# Reading a nanobody interface, mutation by mutation

The starting design is a 122-residue nanobody that lays all three of its binding loops (CDRs) across the strands and adjoining loops of its target, a molluscan U2A'/phosphoprotein 32 family A C-terminal domain-containing protein. All structures and outcomes here are computed predictions, and none has been measured.

Target: MALTEAKSGARARWSLAYSNLAGPPVELTRKYGNIIEELDMSNNRVSDLRFLADFPKLNTLVVDHNAIHSHVKIPYMPGLHTIWLNHNSVKNLGIFLETLSKNCPNLRYLSLMNNEAAPSYFNGGTLQQYTEFRYLVISSLSKLEYLDFQPVTQQERREAEKAYSIKVKKKTSKGSIKKSSTENLS

Starting design: QVQLQESGGGLVQPGGSLRLSCAASGFTSYYVVMYWVRQAPGEGREWVSVILLNSDSTYYADSVKGRFTIARDNVKNTLYLLMDSLKSDDTAVYYCAALEFDTPRGKPYFHWGQGTQVTVSS

In silico complex, binder last:
Amino acid sequence: MALTEAKSGARARWSLAYSNLAGPPVELTRKYGNIIEELDMSNNRVSDLRFLADFPKLNTLVVDHNAIHSHVKIPYMPGLHTIWLNHNSVKNLGIFLETLSKNCPNLRYLSLMNNEAAPSYFNGGTLQQYTEFRYLVISSLSKLEYLDFQPVTQQERREAEKAYSIKVKKKTSKGSIKKSSTENLS
Amino acid sequence: QVQLQESGGGLVQPGGSLRLSCAASGFTSYYVVMYWVRQAPGEGREWVSVILLNSDSTYYADSVKGRFTIARDNVKNTLYLLMDSLKSDDTAVYYCAALEFDTPRGKPYFHWGQGTQVTVSS
């Protein structure tokens, strides 16, 4: 009985999957927002995550198959450890990661399969493109343990630090005024 | 505990079809990711297909997309891999695997089956 595992707090886990929702119902939020720890909204019409501010205990958010874009606004959620965002519309990885790193600083598990910004080996991206994607995400999210359901290894974290620490230092050393765009590793 | 038991492997000619089964039991987590993973002789493991049990979302490696289908039967607690248009490069031991997220702690647990051999040869 998998759904009974989280009943240590009453109504701590909710699934609203396949419900044609733009966000959680107001009544659910009002009644249970302060106790919900896990929210599954997969296969809905979610494009706005500002409602997360009403869920102070939320540690797990699943929003697979929604309409989340690169510029999505996320409130400060230091308790949010897991986000699944498969099949969304994230196109600009840099903008999205800046938002995540600032607002979800303790994120441990992230999945971005089937987003345009995530050239995945499941959707025709090259291994090199996918490795570059992983290194950028890993360098941006210091506590990440899994990405796309694959472990973040010590070796990957070392390589990501080399790739992006070197890029940052080279960009800074070019001058006191930063006018050039950053080039990716070739 | 979690138990994963594969079956359905065998010898098949190029262009043929097989259906692999994975009998799965003992999950206690709501968030479970199940995989088919293959390993050809002398090679590393290659993730073939993934299904998220909470949403039935499915994902395929580019090398099998359009030819393989992952599916499940919740009544029988069985995961399937339907393999069509088989090629010699598909020859491998195929493993069923599962990743459980143990909420509220968020600590994942991997489970592996024993594997079933698929051989594609003329």
């Amino acid at each position: 009985m998998a759904l009974t595992e989280a009943k240590s707090g009453a109504r701590a886990r909710w699934s609203l999957a396949y419900s044609n929702l733009a966000g959680p119902p107001v009544e659910l939020t009002r009644k249970y927002g302060n106790i919900i720890e896990e929210l599954d909204m997969s296969n809905n019409r979610v494009s706005d995550l500002r409602f997360l501010a009403d869920f102070p205990k939320l540690n797990t958010l699943v929003v697979d198959h929604n309409a989340i874009h690169s510029h999505v606004k996320i409130p400060y959620m230091p308790g949010l450890h897991t986000i699944w965002l498969n099949h969304n519309s994230v196109k600009n990885l840099g903008i999205f990661l800046e938002t995540l790193s600032k607002n979800c600083p303790n994120l441990r598990y992230l999945s971005l399969m089937n987003n345009e910004a995530a050239p995945s080996y499941f959707n025709g991206g090259t291994l090199q493109q996918y490795t570059e994607f992983r290194y950028l995400v890993i360098s941006s999210l210091s506590k990440l343990e899994y990405l796309d359901f694959q472990p973040v290894t010590q070796q990957e974290r070392r390589e990501a630090e080399k790739a992006y620490s070197i890029k940052v230092k080279k960009k800074t050393s070019k001058g006191s005024i930063k006018k050039s765009s950053t080039e990716n590793l070739s | 505990q979690v138990q994963l038991q594969e079956s359905g492997g065998g010898l098949v000619q190029p262009g043929g079809s097989l259906r692999l089964s994975c009998a799965a039991s003992g999950f206690t987590s709501y968030y479970v990711v199940m995989y088919w993973v293959r390993q050809a002789p002398g090679e590393g493991r290659e993730w073939v297909s993934v299904i998220l049990l909470n949403s039935d979302s499915t994902y395929y490696a580019d090398s099998v997309k359009g030819r393989f289908t992952i599916a499940r039967d919740n009544v029988k607690n069985t995961l399937y891999l339907l393999m069509d248009s088989l090629k010699s490069d598909d020859t491998a031991v195929y493993y069923c695997a599962a990743l459980e997220f143990d909420t509220p702690r968020g600590k994942p647990y991997f489970h592996w089956g024993q594997g079933t051999q698929v051989t594609v040869s003329s």

Numbering is sequential along each chain and follows no antibody scheme. The binder's Val33, Leu52 and Phe101 gather around target Trp84 and Phe149. In CDR1, Tyr31 covers target strands, while Tyr30 hydrogen-bonds to target Ser15 and Asp40. Each round mutates the incumbent, the best design so far.

## Round 1: Phe110 to Gln

What happens when this CDR3 ring becomes an amide?

The mutation is predicted to improve binding and is carried forward. Phenylalanine rests against target Tyr146, which glutamine only grazes. Elsewhere, binder Asp62 gains a backbone hydrogen bond with target Tyr121, and binder Tyr59 leaves target His87, so the benefit may be indirect.

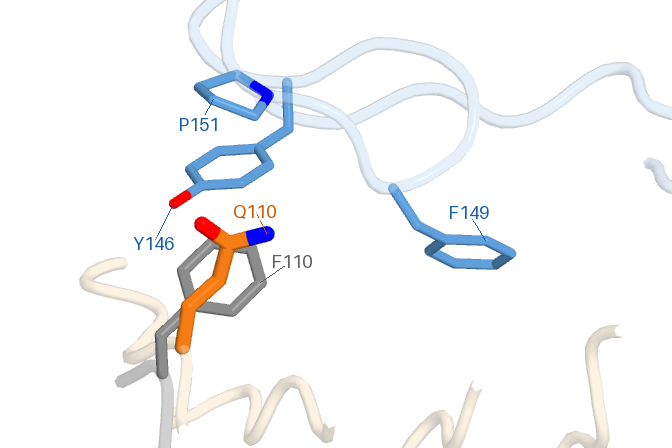
Phe110 to Gln, with the old side chain gray, the new one orange and target Tyr146, Phe149 and Pro151 blue. Each close-up shows one of several predicted models, with close polar atoms joined by dashes; some don't hold up in repeat predictions, and the text doesn't count them.

## Round 2: Val50 to Ile, Tyr59 to Leu, Leu99 to Tyr

How do two aliphatic replacements in CDR2 fare alongside a new CDR3 ring?

They are predicted to be strongly deleterious. Ile50 loses valine's packing on target Phe122, and Leu59 gives up tyrosine's broad loop contacts and hydrogen bond to target His65. Tyr99 keeps target Tyr146 but loses Phe149. Any of these losses could contribute.

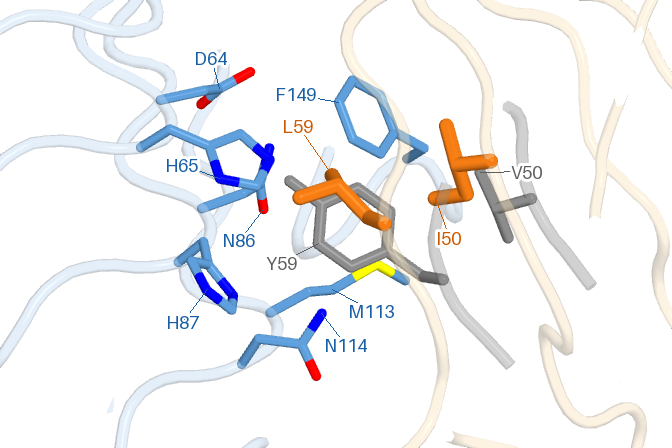
Tyr59 to Leu and Val50 to Ile, with target His65, Asn86 and Met113.

## Round 3: Leu52 to Gly, Thr103 to Ile

Can the binder spare a CDR2 side chain and a CDR3 hydroxyl?

The pair is predicted to impair binding severely, and the variant cannot be placed reliably. Leu52 had covered target Trp84 and Phe149, while Thr103 hydrogen-bonded to target Glu38. Neither replacement has the chemistry for those roles.

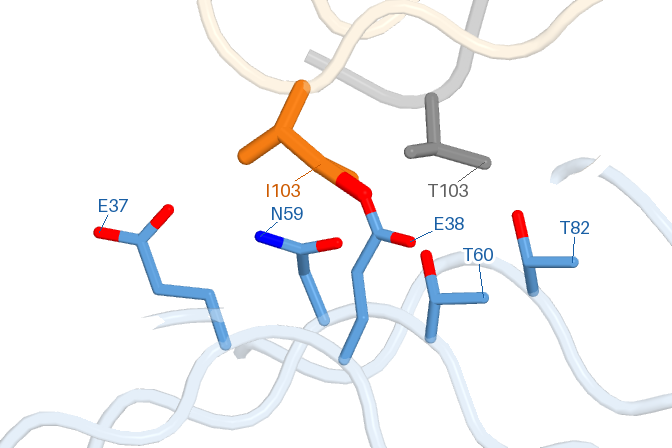
Thr103 to Ile, with target Glu38, Thr60 and Thr82.

## Round 4: Ser57 to Gln, Pro104 to Tyr

What comes of a longer polar residue in CDR2 and an aromatic one in CDR3?

Together they are predicted to be highly beneficial, and both enter the incumbent. Ser57 hydrogen-bonds to target His65, whereas Gln57 reaches target Asn43, bonds to it and packs against both. Position 104 only skims the target either way. The binder's framework also gains contacts with target Tyr121 and Phe122.

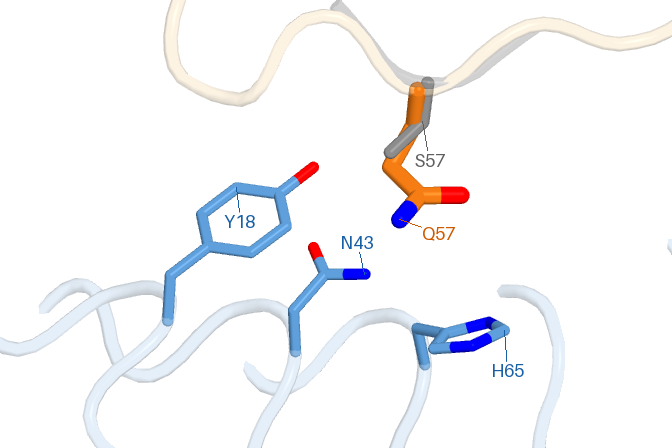
Ser57 to Gln, with target Tyr18, Asn43 and His65.

## Round 5: Tyr30 to Lys, Tyr31 to Lys

Can lysines stand in for the CDR1 tyrosines?

The exchange is predicted to be very harmful and leaves no trustworthy pose. Tyr30 had leaned on target Arg13, and Tyr31 on target Glu38, Thr60, Val62 and Trp84. Flexible lysines probably cover this surface poorly, and Arg13 may repel Lys30.

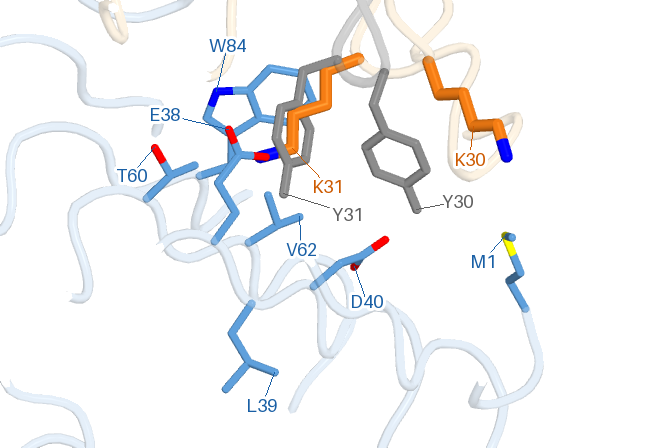
Tyr30 and Tyr31 to Lys, with target Glu38, Asp40 and Trp84.

## Round 6: Leu52 to Ile, Tyr59 to Leu, Phe101 to Trp

What if these CDR2 and CDR3 residues take different hydrophobic shapes?

This is predicted to impair binding greatly. Ile52 and Trp101 keep target Trp84 but lose Phe149, and Trp101 also trades target Tyr109 for Thr82. Leu59 retains much of tyrosine's packing. Shape seems to matter as well as hydrophobicity.

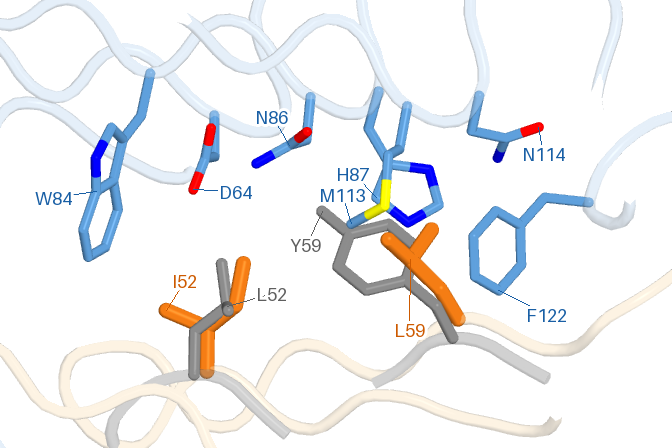
Tyr59 to Leu and Leu52 to Ile, with target Trp84, Met113 and Phe122.

## Round 7: Arg105 to Glu, Lys107 to Trp

Does replacing two positive charges in CDR3 matter?

It is predicted to be strongly deleterious, with no dependable pose. Arg105 had no lasting contact, and Lys107 only brushed target Tyr109 and Glu145, so the contacts do not explain the result.

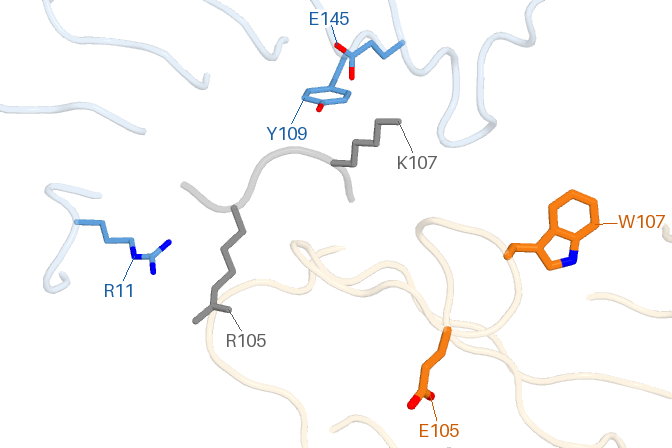
Lys107 to Trp and Arg105 to Glu, overlaid on the earlier pose, with target Arg11, Tyr109 and Glu145.

## Round 8: Gln57 to Ser

What does restoring this CDR2 serine do?

The reversal is predicted to be very harmful. Serine bonds to target His65 but loses Asn43, and the framework contacts gained in round 4 disappear. Since binder Tyr104 stays, this isolates the value of glutamine, which probably lies in its reach.

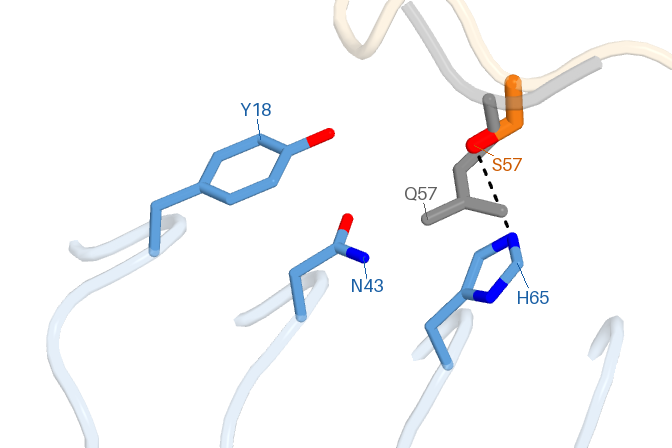
Gln57 to Ser, with target Tyr18, Asn43 and His65.

## Round 9: Phe101 to Trp, Asp102 to Glu

How do two conservative enlargements in CDR3 fare?

They are predicted to impair binding sharply. Phe101 touches target Trp84, Tyr109 and Phe149, but tryptophan keeps only Trp84, suggesting a poorer fit. Position 102 goes from no steady contact to grazing target Glu38.

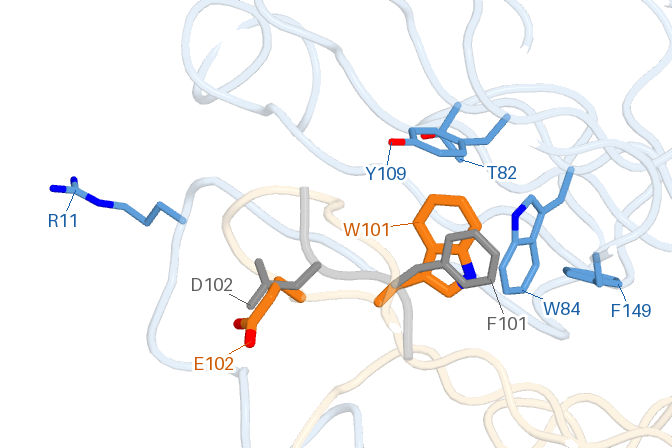
Phe101 to Trp and Asp102 to Glu, with target Trp84, Tyr109 and Phe149.

## Round 10: Tyr30 to Glu

Does an acid suit this CDR1 position?

Alone, it is predicted to be highly deleterious, and the pose becomes uncertain. Glutamate removes the ring that lay on target Arg13 and the hydroxyl that bonded to Ser15 and Asp40. That aspartate may also repel it.

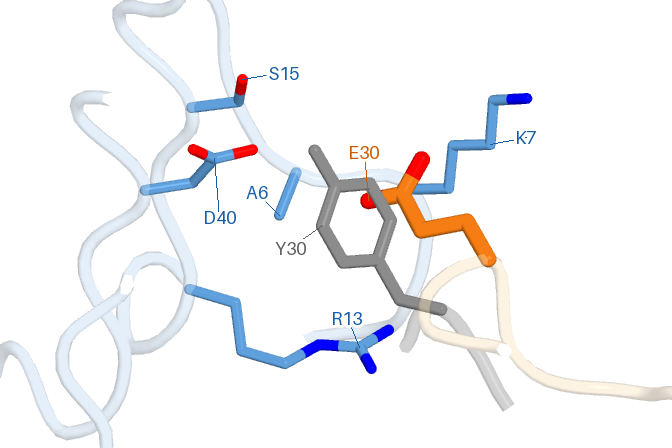
Tyr30 to Glu, with target Arg13, Ser15 and Asp40.

## Round 11: Tyr30 to Phe, Phe101 to Ile

What follows when CDR1 sheds a hydroxyl and CDR3 a ring?

The combination is predicted to be very harmful. Phe30 stays on target Arg13 without tyrosine's hydrogen bonds, and Ile101 holds only target Trp84. Binder Asn54 and Ser55 also lose their bonds to target Asp40 and Tyr18.

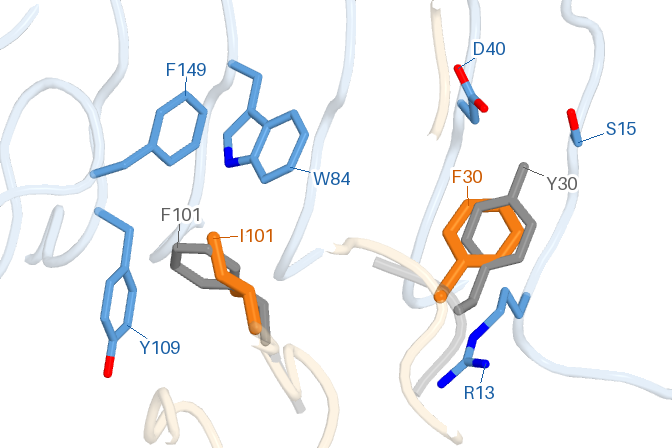
Tyr30 to Phe and Phe101 to Ile, with target Arg13, Asp40 and Trp84.

## Round 12: Tyr31 to Arg, Asn54 to Ser, Thr103 to Ser

What about arginine in CDR1 and a serine in each other CDR?

These are predicted to impair binding severely, and no reliable pose emerges. Tyr31 had covered the target's strands, while Asn54 and Thr103 bonded to target Asp40 and Glu38. Their separate contributions remain unresolved.

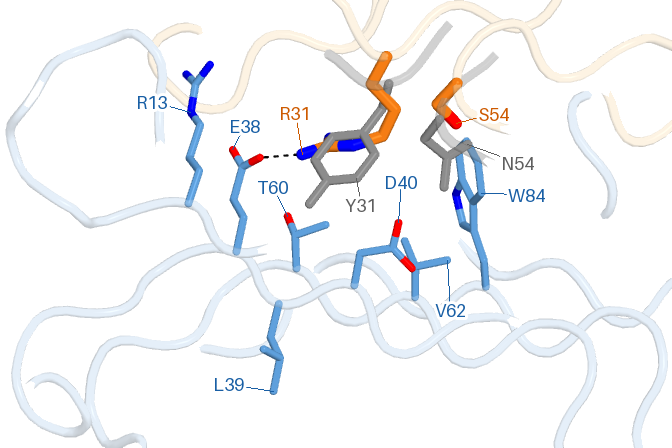
Tyr31 to Arg and Asn54 to Ser, with target Glu38, Asp40 and Trp84.

## Round 13: Gln57 to Asp, Lys107 to Arg, Tyr109 to Arg

How does the binder take a CDR2 acid and two CDR3 arginines?

The set is predicted to be strongly deleterious, and the pose shifts. Asp57 bonds to target His65 but, like serine, misses Asn43, a plausible cause. Position 107 remains marginal, and the binder's own residue 109 makes no steady contact before or after.

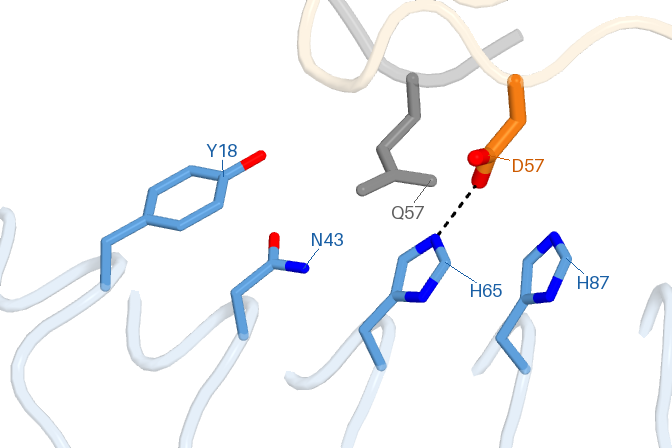
Gln57 to Asp, with target Tyr18, Asn43 and His65.

## Round 14: Tyr31 to Asn, Phe101 to Leu, Gly106 to Asp

Can CDR1 and CDR3 each trade a ring while a CDR3 glycine becomes an acid?

Doing so is predicted to be very harmful, leaving the placement unresolved. Both rings had flanked target Trp84. Gly106 had bonded through its backbone to target Tyr109, a geometry that aspartate might disturb.

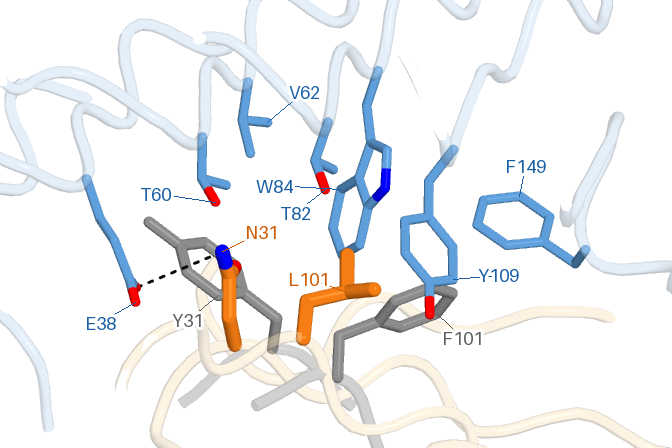
Tyr31 to Asn and Phe101 to Leu, with target Trp84, Tyr109 and Phe149.

## Round 15: Asn54 to Ser, Gln57 to Asp

What do shorter polar side chains do in CDR2?

They are predicted to impair binding greatly. Ser54 loses the bond to target Asp40 and merely grazes Trp84. Asp57 bonds to target His65 but loses Asn43 and sits near target Asp64, where like charges probably repel.

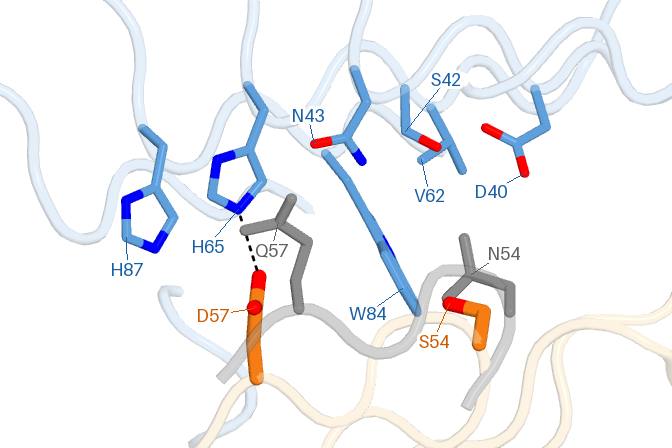
Gln57 to Asp and Asn54 to Ser, with target Asp40, Asn43 and His65.

## Round 16: Tyr30 to Phe, Leu52 to Tyr, Phe101 to Ser

What if CDR2 gains a ring while CDR3 drops one and CDR1 drops a hydroxyl?

This is predicted to be highly deleterious, with no credible pose. Leu52 and Phe101 had shared target Trp84 and Phe149, which tyrosine may crowd and serine may leave uncovered. Phe30 cannot supply tyrosine's hydrogen bonds.

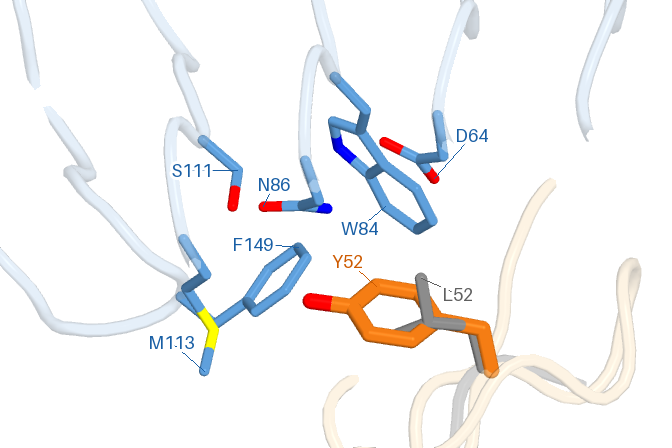
Leu52 to Tyr, overlaid on the earlier pose, with target Trp84, Asn86 and Phe149.

## Round 17: Leu52 to Asp, Tyr59 to Asp

How do two aspartates fare in CDR2?

They are predicted to be very harmful, and the binder cannot be confidently positioned. Leu52 had lain against target Trp84 and Phe149, and Tyr59 against a patch including target Met113 and Phe122. Burying charges there is probably costly.

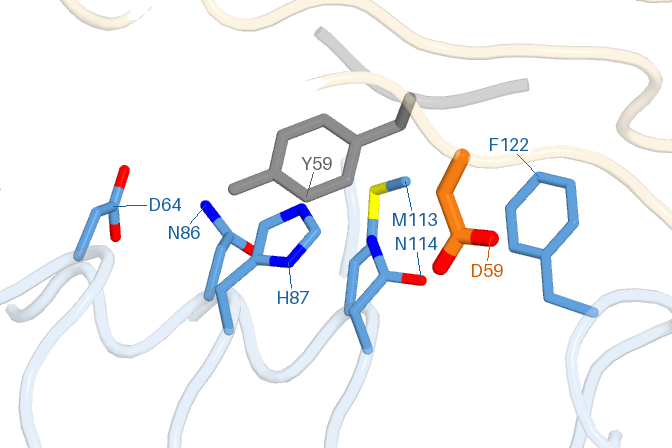
Tyr59 to Asp, with target Asp64, Met113 and Phe122.

## Round 18: Asp56 to Gly, Tyr104 to Pro, Pro108 to Ala

What comes of a CDR2 glycine and a relocated CDR3 proline?

The trio is predicted to be helpful and joins the incumbent. Ala108 keeps proline's packing on target Tyr109 and Tyr146 and adds a backbone hydrogen bond to Tyr109, perhaps because alanine has the NH that proline lacks. Binder Tyr31 gains contact with target Asp40, and binder Thr103 with target Thr60 and His81. Position 56 still makes no steady contact and 104 remains marginal, but no mutation can be credited alone.

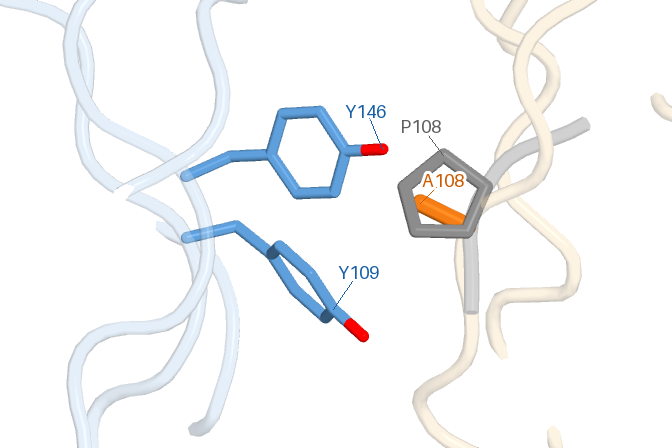
Pro108 to Ala, with target Tyr109 and Tyr146.

## The resulting design and its interface

The best design overall is the round 18 variant: QVQLQESGGGLVQPGGSLRLSCAASGFTSYYVVMYWVRQAPGEGREWVSVILLNSGQTYYADSVKGRFTIARDNVKNTLYLLMDSLKSDDTAVYYCAALEFDTPRGKAYQHWGQGTQVTVSS

Relative to the start, it carries Asp56 to Gly, Ser57 to Gln, Pro108 to Ala and Phe110 to Gln. Together these are predicted to improve binding greatly, and the interface is modelled with confidence.

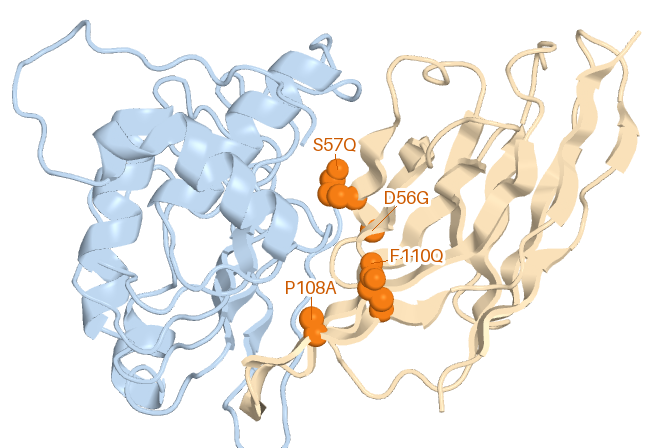
The whole complex, with the target pale blue, the binder pale orange and side chains that differ from the start as orange spheres.

The predictions favor a closely fitted hydrophobic center around target Trp84 and Phe149, formed by binder Tyr31, Val33, Leu52 and Phe101. Binder Tyr59 extends the packing to target Met113 and Phe122, while the framework meets target Tyr121 and Phe122.

Around that center, they favor polar groups of suitable reach: binder Gln57 for target Asn43 and His65, binder Asn54 for target Asp40, and binder Thr103 for target Glu38. Small residues at binder positions 106 and 108 offer backbone bonds to target Tyr109. Single mutations support glutamine over serine at 57, glutamine over phenylalanine at 110 and tyrosine over glutamate at 30, although Tyr30 ends up only packing against target Arg13. The other preferences rest on contacts and combined mutations, so they are less certain.

The predictions disfavor charged residues at binder positions 30, 31, 52 and 59, shorter side chains at 54 and 57, and even conservative reshaping of Leu52 or Phe101.